Q: The target is a PaaI family thioesterase from Lactococcus: MTLIEQLDIQNLVLTPTGFTAQMPLGDFHAQPQGFLNGGATLAFAEVAAGMASNFLLDDKHFAVGQAVNGNHLNPTKAAGILFAQGLLLHKGGRTHVWELKFTDAREVLVAQATVTNAIVAKRYE

The starting antibody Fv, with heavy (HC) and light (LC) chains each numbered sequentially, is: VH: EVQLVQSGAEVKKPGESLKISCKGSGYSFADYPSGWVRQMPGKGLEWMGFILPKLSLINYAPSFQGQVTISADKSISTAYLQWSSLKASDTAMYYCARAIHPGFSHRFASWGQGTLVTVSS VL: DIQMTQSPSSLSASVGDRVTITCRASQSSKDWLAWYQQKPGKAPKLLIYAADKLGSGVPSRFSGSGSGTDFTLTISSLQPEDFATYYCQQKYGMLVTFGQGTKVEIK

Co-folded model of the target and the binder:
Amino acid sequence: MTLIEQLDIQNLVLTPTGFTAQMPLGDFHAQPQGFLNGGATLAFAEVAAGMASNFLLDDKHFAVGQAVNGNHLNPTKAAGILFAQGLLLHKGGRTHVWELKFTDAREVLVAQATVTNAIVAKRYE
Amino acid sequence: EVQLVQSGAEVKKPGESLKISCKGSGYSFADYPSGWVRQMPGKGLEWMGFILPKLSLINYAPSFQGQVTISADKSISTAYLQWSSLKASDTAMYYCARAIHPGFSHRFASWGQGTLVTVSS
Amino acid sequence: DIQMTQSPSSLSASVGDRVTITCRASQSSKDWLAWYQQKPGKAPKLLIYAADKLGSGVPSRFSGSGSGTDFTLTISSLQPEDFATYYCQQKYGMLVTFGQGTKVEIK
Repeated sequence: MTLIEQLDIQNLVLTPTGFTAQMPLGDFHAQPQGFLNGGATLAFAEVAAGMASNFLLDDKHFAVGQAVNGNHLNPTKAAGILFAQGLLLHKGGRTHVWELKFTDAREVLVAQATVTNAIVAKRYE
Repeated sequence: EVQLVQSGAEVKKPGESLKISCKGSGYSFADYPSGWVRQMPGKGLEWMGFILPKLSLINYAPSFQGQVTISADKSISTAYLQWSSLKASDTAMYYCARAIHPGFSHRFASWGQGTLVTVSS
Repeated sequence: DIQMTQSPSSLSASVGDRVTITCRASQSSKDWLAWYQQKPGKAPKLLIYAADKLGSGVPSRFSGSGSGTDFTLTISSLQPEDFATYYCQQKYGMLVTFGQGTKVEIK
């Protein structure tokens, strides 16, 4: 079972300006005190932004994660659903930059992240 | 070998719900986008959206977002198109199709036979 | 709002004629442009992808060309089975759009 499968990201819906997605939370996502692990949130950010970038690209390129920076703003339990909203800030030939906001069911801002993807040409054309 | 078999024709009334299906065989269903295309009587093709089942990744055309739900069940290699409340203007032929390439492809090489949906009082 | 414009919307031609259909896309690379054929009562069939690559089993009388915003589907010698409606398709960002179609009819 891969990391992407273990995260259990669901309903990643592409929009004209970015995407929305959900991650149901459980024991896999918990840190030792039962709160959402900040690392799981950053993994969600990188995986979702990577998928969205790859959808934007032709079949001669692919996106790889270059940087993920995050701020964990409000603790939440590793239960319920974590909601993500991604906004494409920059679509360049060599980089995509995404801003992500993570909220819980009460719309409390749990975290914010920035993901930079490098755009790489496939070797064989 | 690659086959997409859609559920049968439907006759419904406005306000009713409906879920139509598209079962793919002869390929790795989860790895290829399954798309939906509407064709109203006497009209052209309209892109509705797709799902890439492996990633639970969904795209909707703007005019269809919020109007239909696209989903899939990987365990039975089946994609779905669903309405919560049908309108007479939903009367159309609906095609499912498999993308030509796995991953993030939107060009459709293999098509289902179509499902005719008729919504009338 | 992103639009594709196919020209002409319909045409009449005889068997053996050279037929050209154009598609103007607002923004597209040739890797995103495709052409489909649809006969009455049948599902569409992929003819051309990546602007100029033939789909599987597609006869060589079909060809595609173009780049940037202007693309052409050509049938070098029209056959009786080619009377159909033809659609272009593009992807622009997250949006995927079909052209309105071009009906090719027997003269």

A: All structures and changes in binding here are predictions, not measurements.

Q: What does HC S56M + LC M94Y do in round one?

A: It scores far below the starting design, our reference. Originally, HC S56 in CDR-H2 hydrogen-bonds to the backbone of target N11 and L12, while LC M94 in CDR-L3 lies against target L14, F55 and L56. The variant cannot be placed reliably, so neither mutation can be singled out.

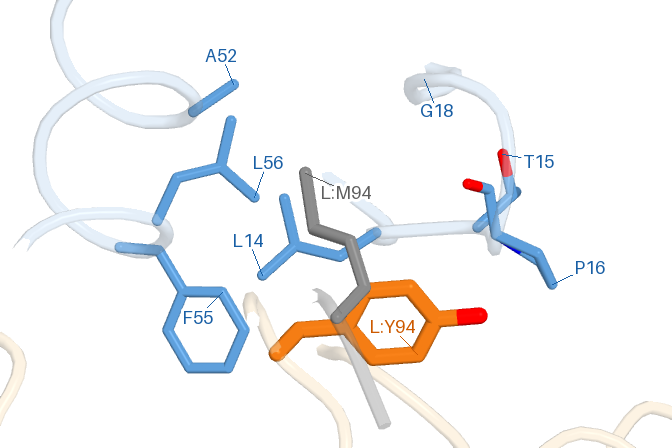
LC M94Y laid onto the earlier pose near target L14, F55 and L56, with the old side chain gray, the new one orange and the target blue. Only one of the repeated predictions is pictured each time, with dashes for its possible hydrogen bonds; the text follows the consensus of the predictions, so the two can differ.

Q: And HC F104Y + LC M94F?

A: The pair comes out ahead in the prediction and becomes the reference. HC Y104 in CDR-H3 keeps phenylalanine's contacts with target helix residues M51, N54 and F55. LC F94 meets the same residues as methionine, and its rigid ring may fill that hydrophobic patch better, though the credit is shared.

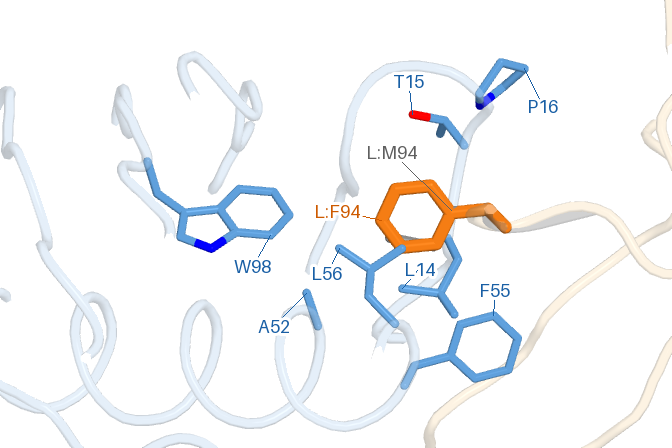
LC M94F beside target L14, F55 and L56.

Q: What about HC L57M + LC K91R?

A: The modelled interaction gets much weaker. HC M57 retains target L12 and L14 and also reaches M51 and F55. LC R91 keeps lysine's hydrogen bond to the target F55 backbone but no longer rests against that residue. HC I58 also loses target V13, and HC Y104 loses target M51, so the longer side chains may unsettle their neighbors.

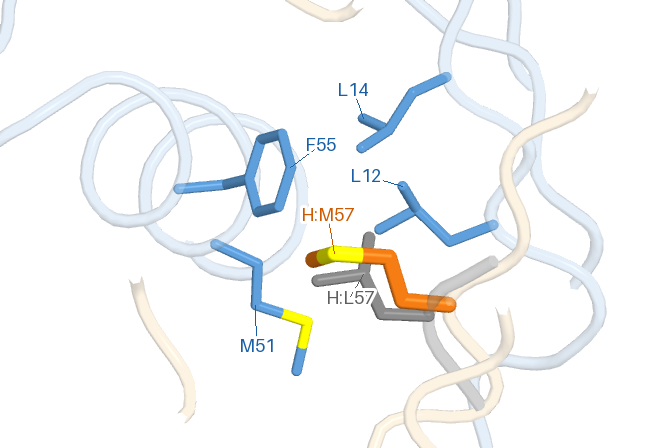
HC L57M among target L12, L14, M51 and F55.

Q: How does HC R107W + LC F94R fare?

A: It is strongly disfavored by the calculation, with no dependable binding geometry. Tryptophan cannot replace the salt bridge from HC R107 to target D59, and LC R94 would bring a charge to the hydrophobic patch. Either could be costly.

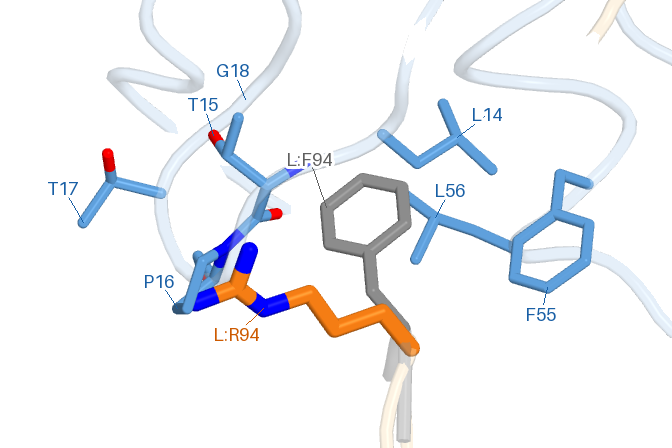
LC F94R laid onto the earlier pose near target L14, F55 and L56.

Q: What happens with HC I58H + LC K91I?

A: This scores far below the reference, and its placement is uncertain. HC I58 normally pairs its backbone with target strand residues L12 and L14 while its side chain covers V13, a job that may suit polar histidine poorly. Isoleucine at LC 91 also lacks lysine's amino group for bonding to the target F55 backbone.

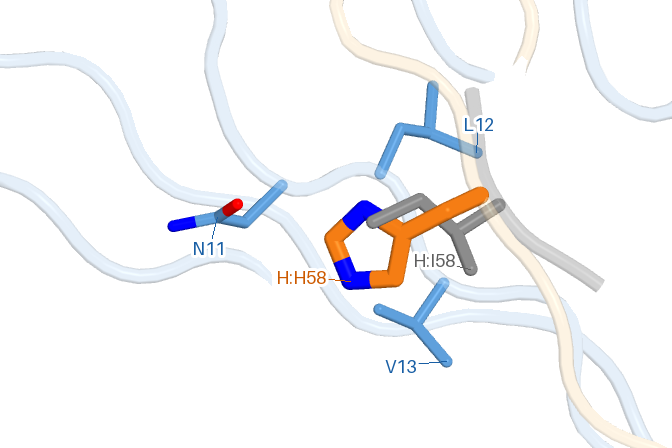
HC I58H laid onto the earlier pose beside target N11, L12 and V13.

Q: Round six is HC H101Y + HC Y104W. What follows?

A: It comes out far behind in the prediction. HC 101 has no persistent target contact with either side chain. HC W104 keeps target N54 and F55 but loses M51. The larger ring may fit the helix poorly, although an indirect effect of HC Y101 on the loop is also possible.

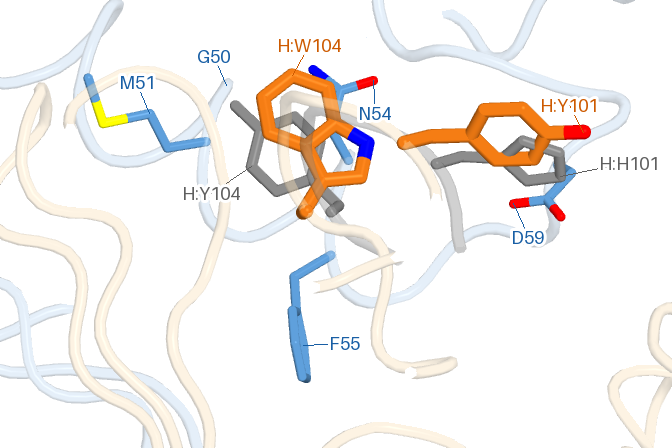
HC Y104W and HC H101Y, with target M51, N54 and F55.

Q: And HC I58T + HC Y104F?

A: The modelled interaction gets weaker. HC T58 preserves the backbone pairing but gives up target V13, while HC F104 touches the same residues as tyrosine. That suggests a cost from the smaller, more polar threonine, without excluding a role for the lost tyrosine hydroxyl.

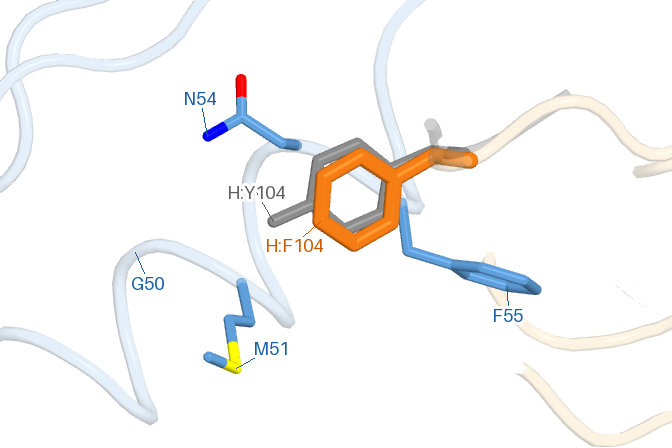
HC Y104F against target M51, N54 and F55.

Q: What does HC S56I + HC N59V do?

A: It scores far below the reference. HC S56 sits against target Q10 and bonds to the L12 backbone, whereas isoleucine only grazes I9, N11 and L12. HC V59 keeps target L14 but loses F55, and HC I58 slips off target V13. The strand pairing appears disturbed.

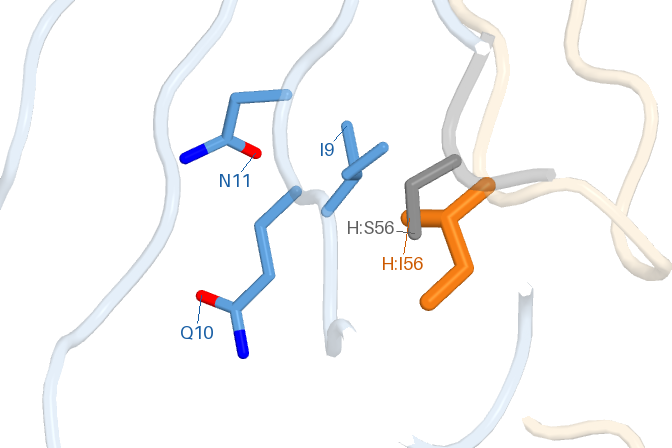
HC S56I near target I9, Q10 and N11.

Q: How about HC L55W + HC Y104T?

A: The prediction is essentially unchanged, so the reference stays. HC W55 in CDR-H2 keeps target M51 and adds I4, while HC T104 retains only a faint contact with target F55. HC P33 and L52 now reach that same phenylalanine, as HC N59 and LC K91 stop resting against it. Gains may offset losses, so a ring at HC 104 seems dispensable in this combination.

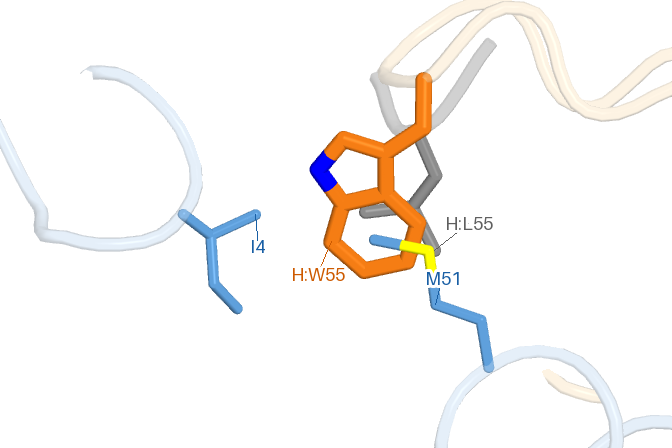
HC L55W beside target I4 and M51.

Q: And HC S56I + HC Y104Q?

A: The calculation strongly disfavors it. This time HC I56 keeps target Q10 and forms backbone bonds with N11 and L12. HC Q104, however, leaves the helix and merely brushes target D59, and HC Y60 loses target V13. Every replacement of HC S56 so far accompanies a large predicted drop, but always with a second mutation.

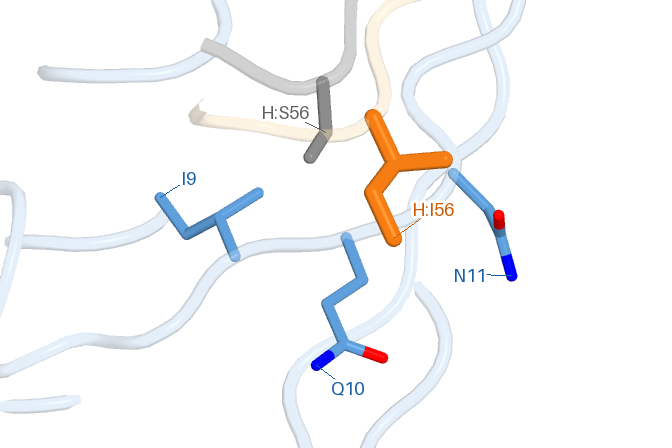
HC S56I alongside target I9, Q10 and N11.

Q: What does HC R107K do alone?

A: The modelled interaction gets much weaker. Lysine keeps the positive charge but hardly reaches target D59, so the salt bridge disappears. HC Y104 also loses target M51 and N54. Arginine's longer reach and broad guanidinium group probably help hold CDR-H3 in place.

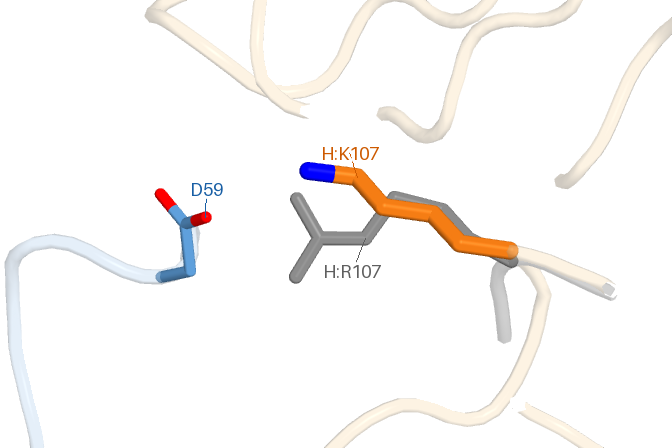
HC R107K near target D59, with the old binder laid onto the new pose.

Q: What about HC I58L + LC W32F?

A: This scores above the reference and replaces it. HC L58 preserves both the backbone pairing and the hydrophobic contact with target V13. In CDR-L1, the smaller LC F32 touches target L57 as well as D58. HC S56 regains its bond to the target N11 backbone, lost in round two, and LC F94 adds target T15 and G18. The fit seems closer, though either mutation could be responsible.

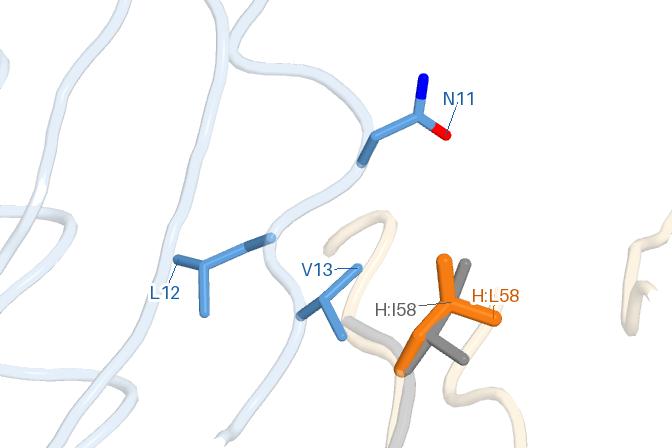
HC I58L beside target N11, L12 and V13.

Q: And HC L58W + LC F94M?

A: It falls far behind in the prediction, with no trustworthy placement. Tryptophan may be too bulky beside the target strand. The mutation at LC 94 removes a ring that spans target L14, F55, L56, W98 and the nearby loop. Methionine there is compatible with the starting pose, which makes HC W58 the likelier cause.

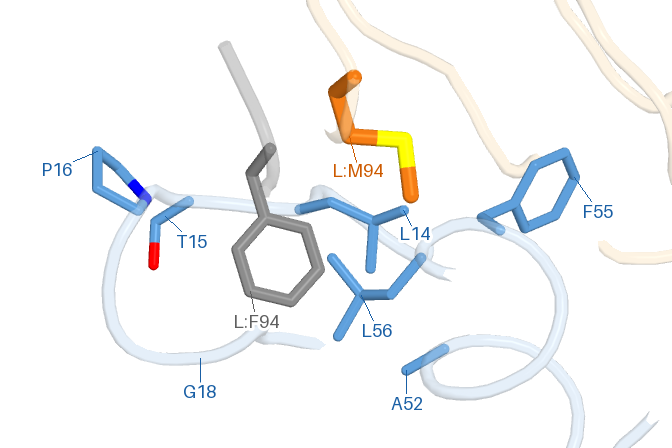
LC F94M with target L14, F55 and L56.

Q: What does HC H106T do?

A: It is favored by the calculation and becomes the reference. Histidine at this CDR-H3 position has no lasting target contact, whereas threonine rests against target F55. Its compact, methyl-bearing side chain plausibly fits closer to that ring.

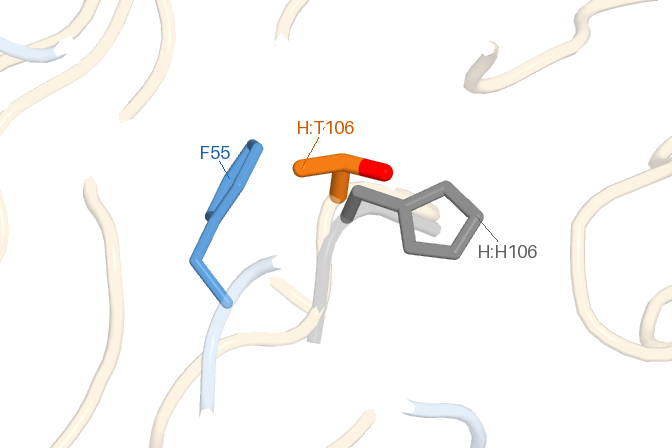
HC H106T next to target F55.

Q: Which design is best overall?

A: The one carrying HC I58L + HC F104Y + HC H106T + LC W32F + LC M94F. It scores far above the start, with a confidently predicted interface.

Its sequence is: VH: EVQLVQSGAEVKKPGESLKISCKGSGYSFADYPSGWVRQMPGKGLEWMGFILPKLSLLNYAPSFQGQVTISADKSISTAYLQWSSLKASDTAMYYCARAIHPGYSTRFASWGQGTLVTVSS VL: DIQMTQSPSSLSASVGDRVTITCRASQSSKDFLAWYQQKPGKAPKLLIYAADKLGSGVPSRFSGSGSGTDFTLTISSLQPEDFATYYCQQKYGFLVTFGQGTKVEIK

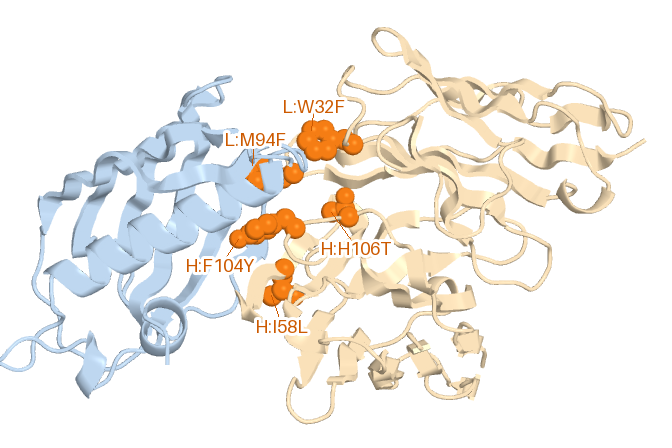
The final complex, with the target pale blue, the binder pale orange and side chains that differ from the start as orange spheres.

Q: What does this target want from a binder?

A: The predictions favor backbone pairing between CDR-H2 and target L12 and L14, with small serine at HC 56 and aliphatic side chains at HC 57 and 58, leucine in the best design. They favor surrounding target F55 with HC F50, Y104 and T106 and LC K91 and F94, with that lysine also bonding to its backbone. Toward the target loop at L57 to D59, they favor phenylalanine at LC 32 and arginine at HC 107.

The clearest thing to avoid is losing that arginine, even to lysine. Evidence from paired mutations also argues against larger residues at HC 56, polar or very bulky ones at HC 58, tryptophan at HC 104, replacing LC K91, and a charge at LC 94.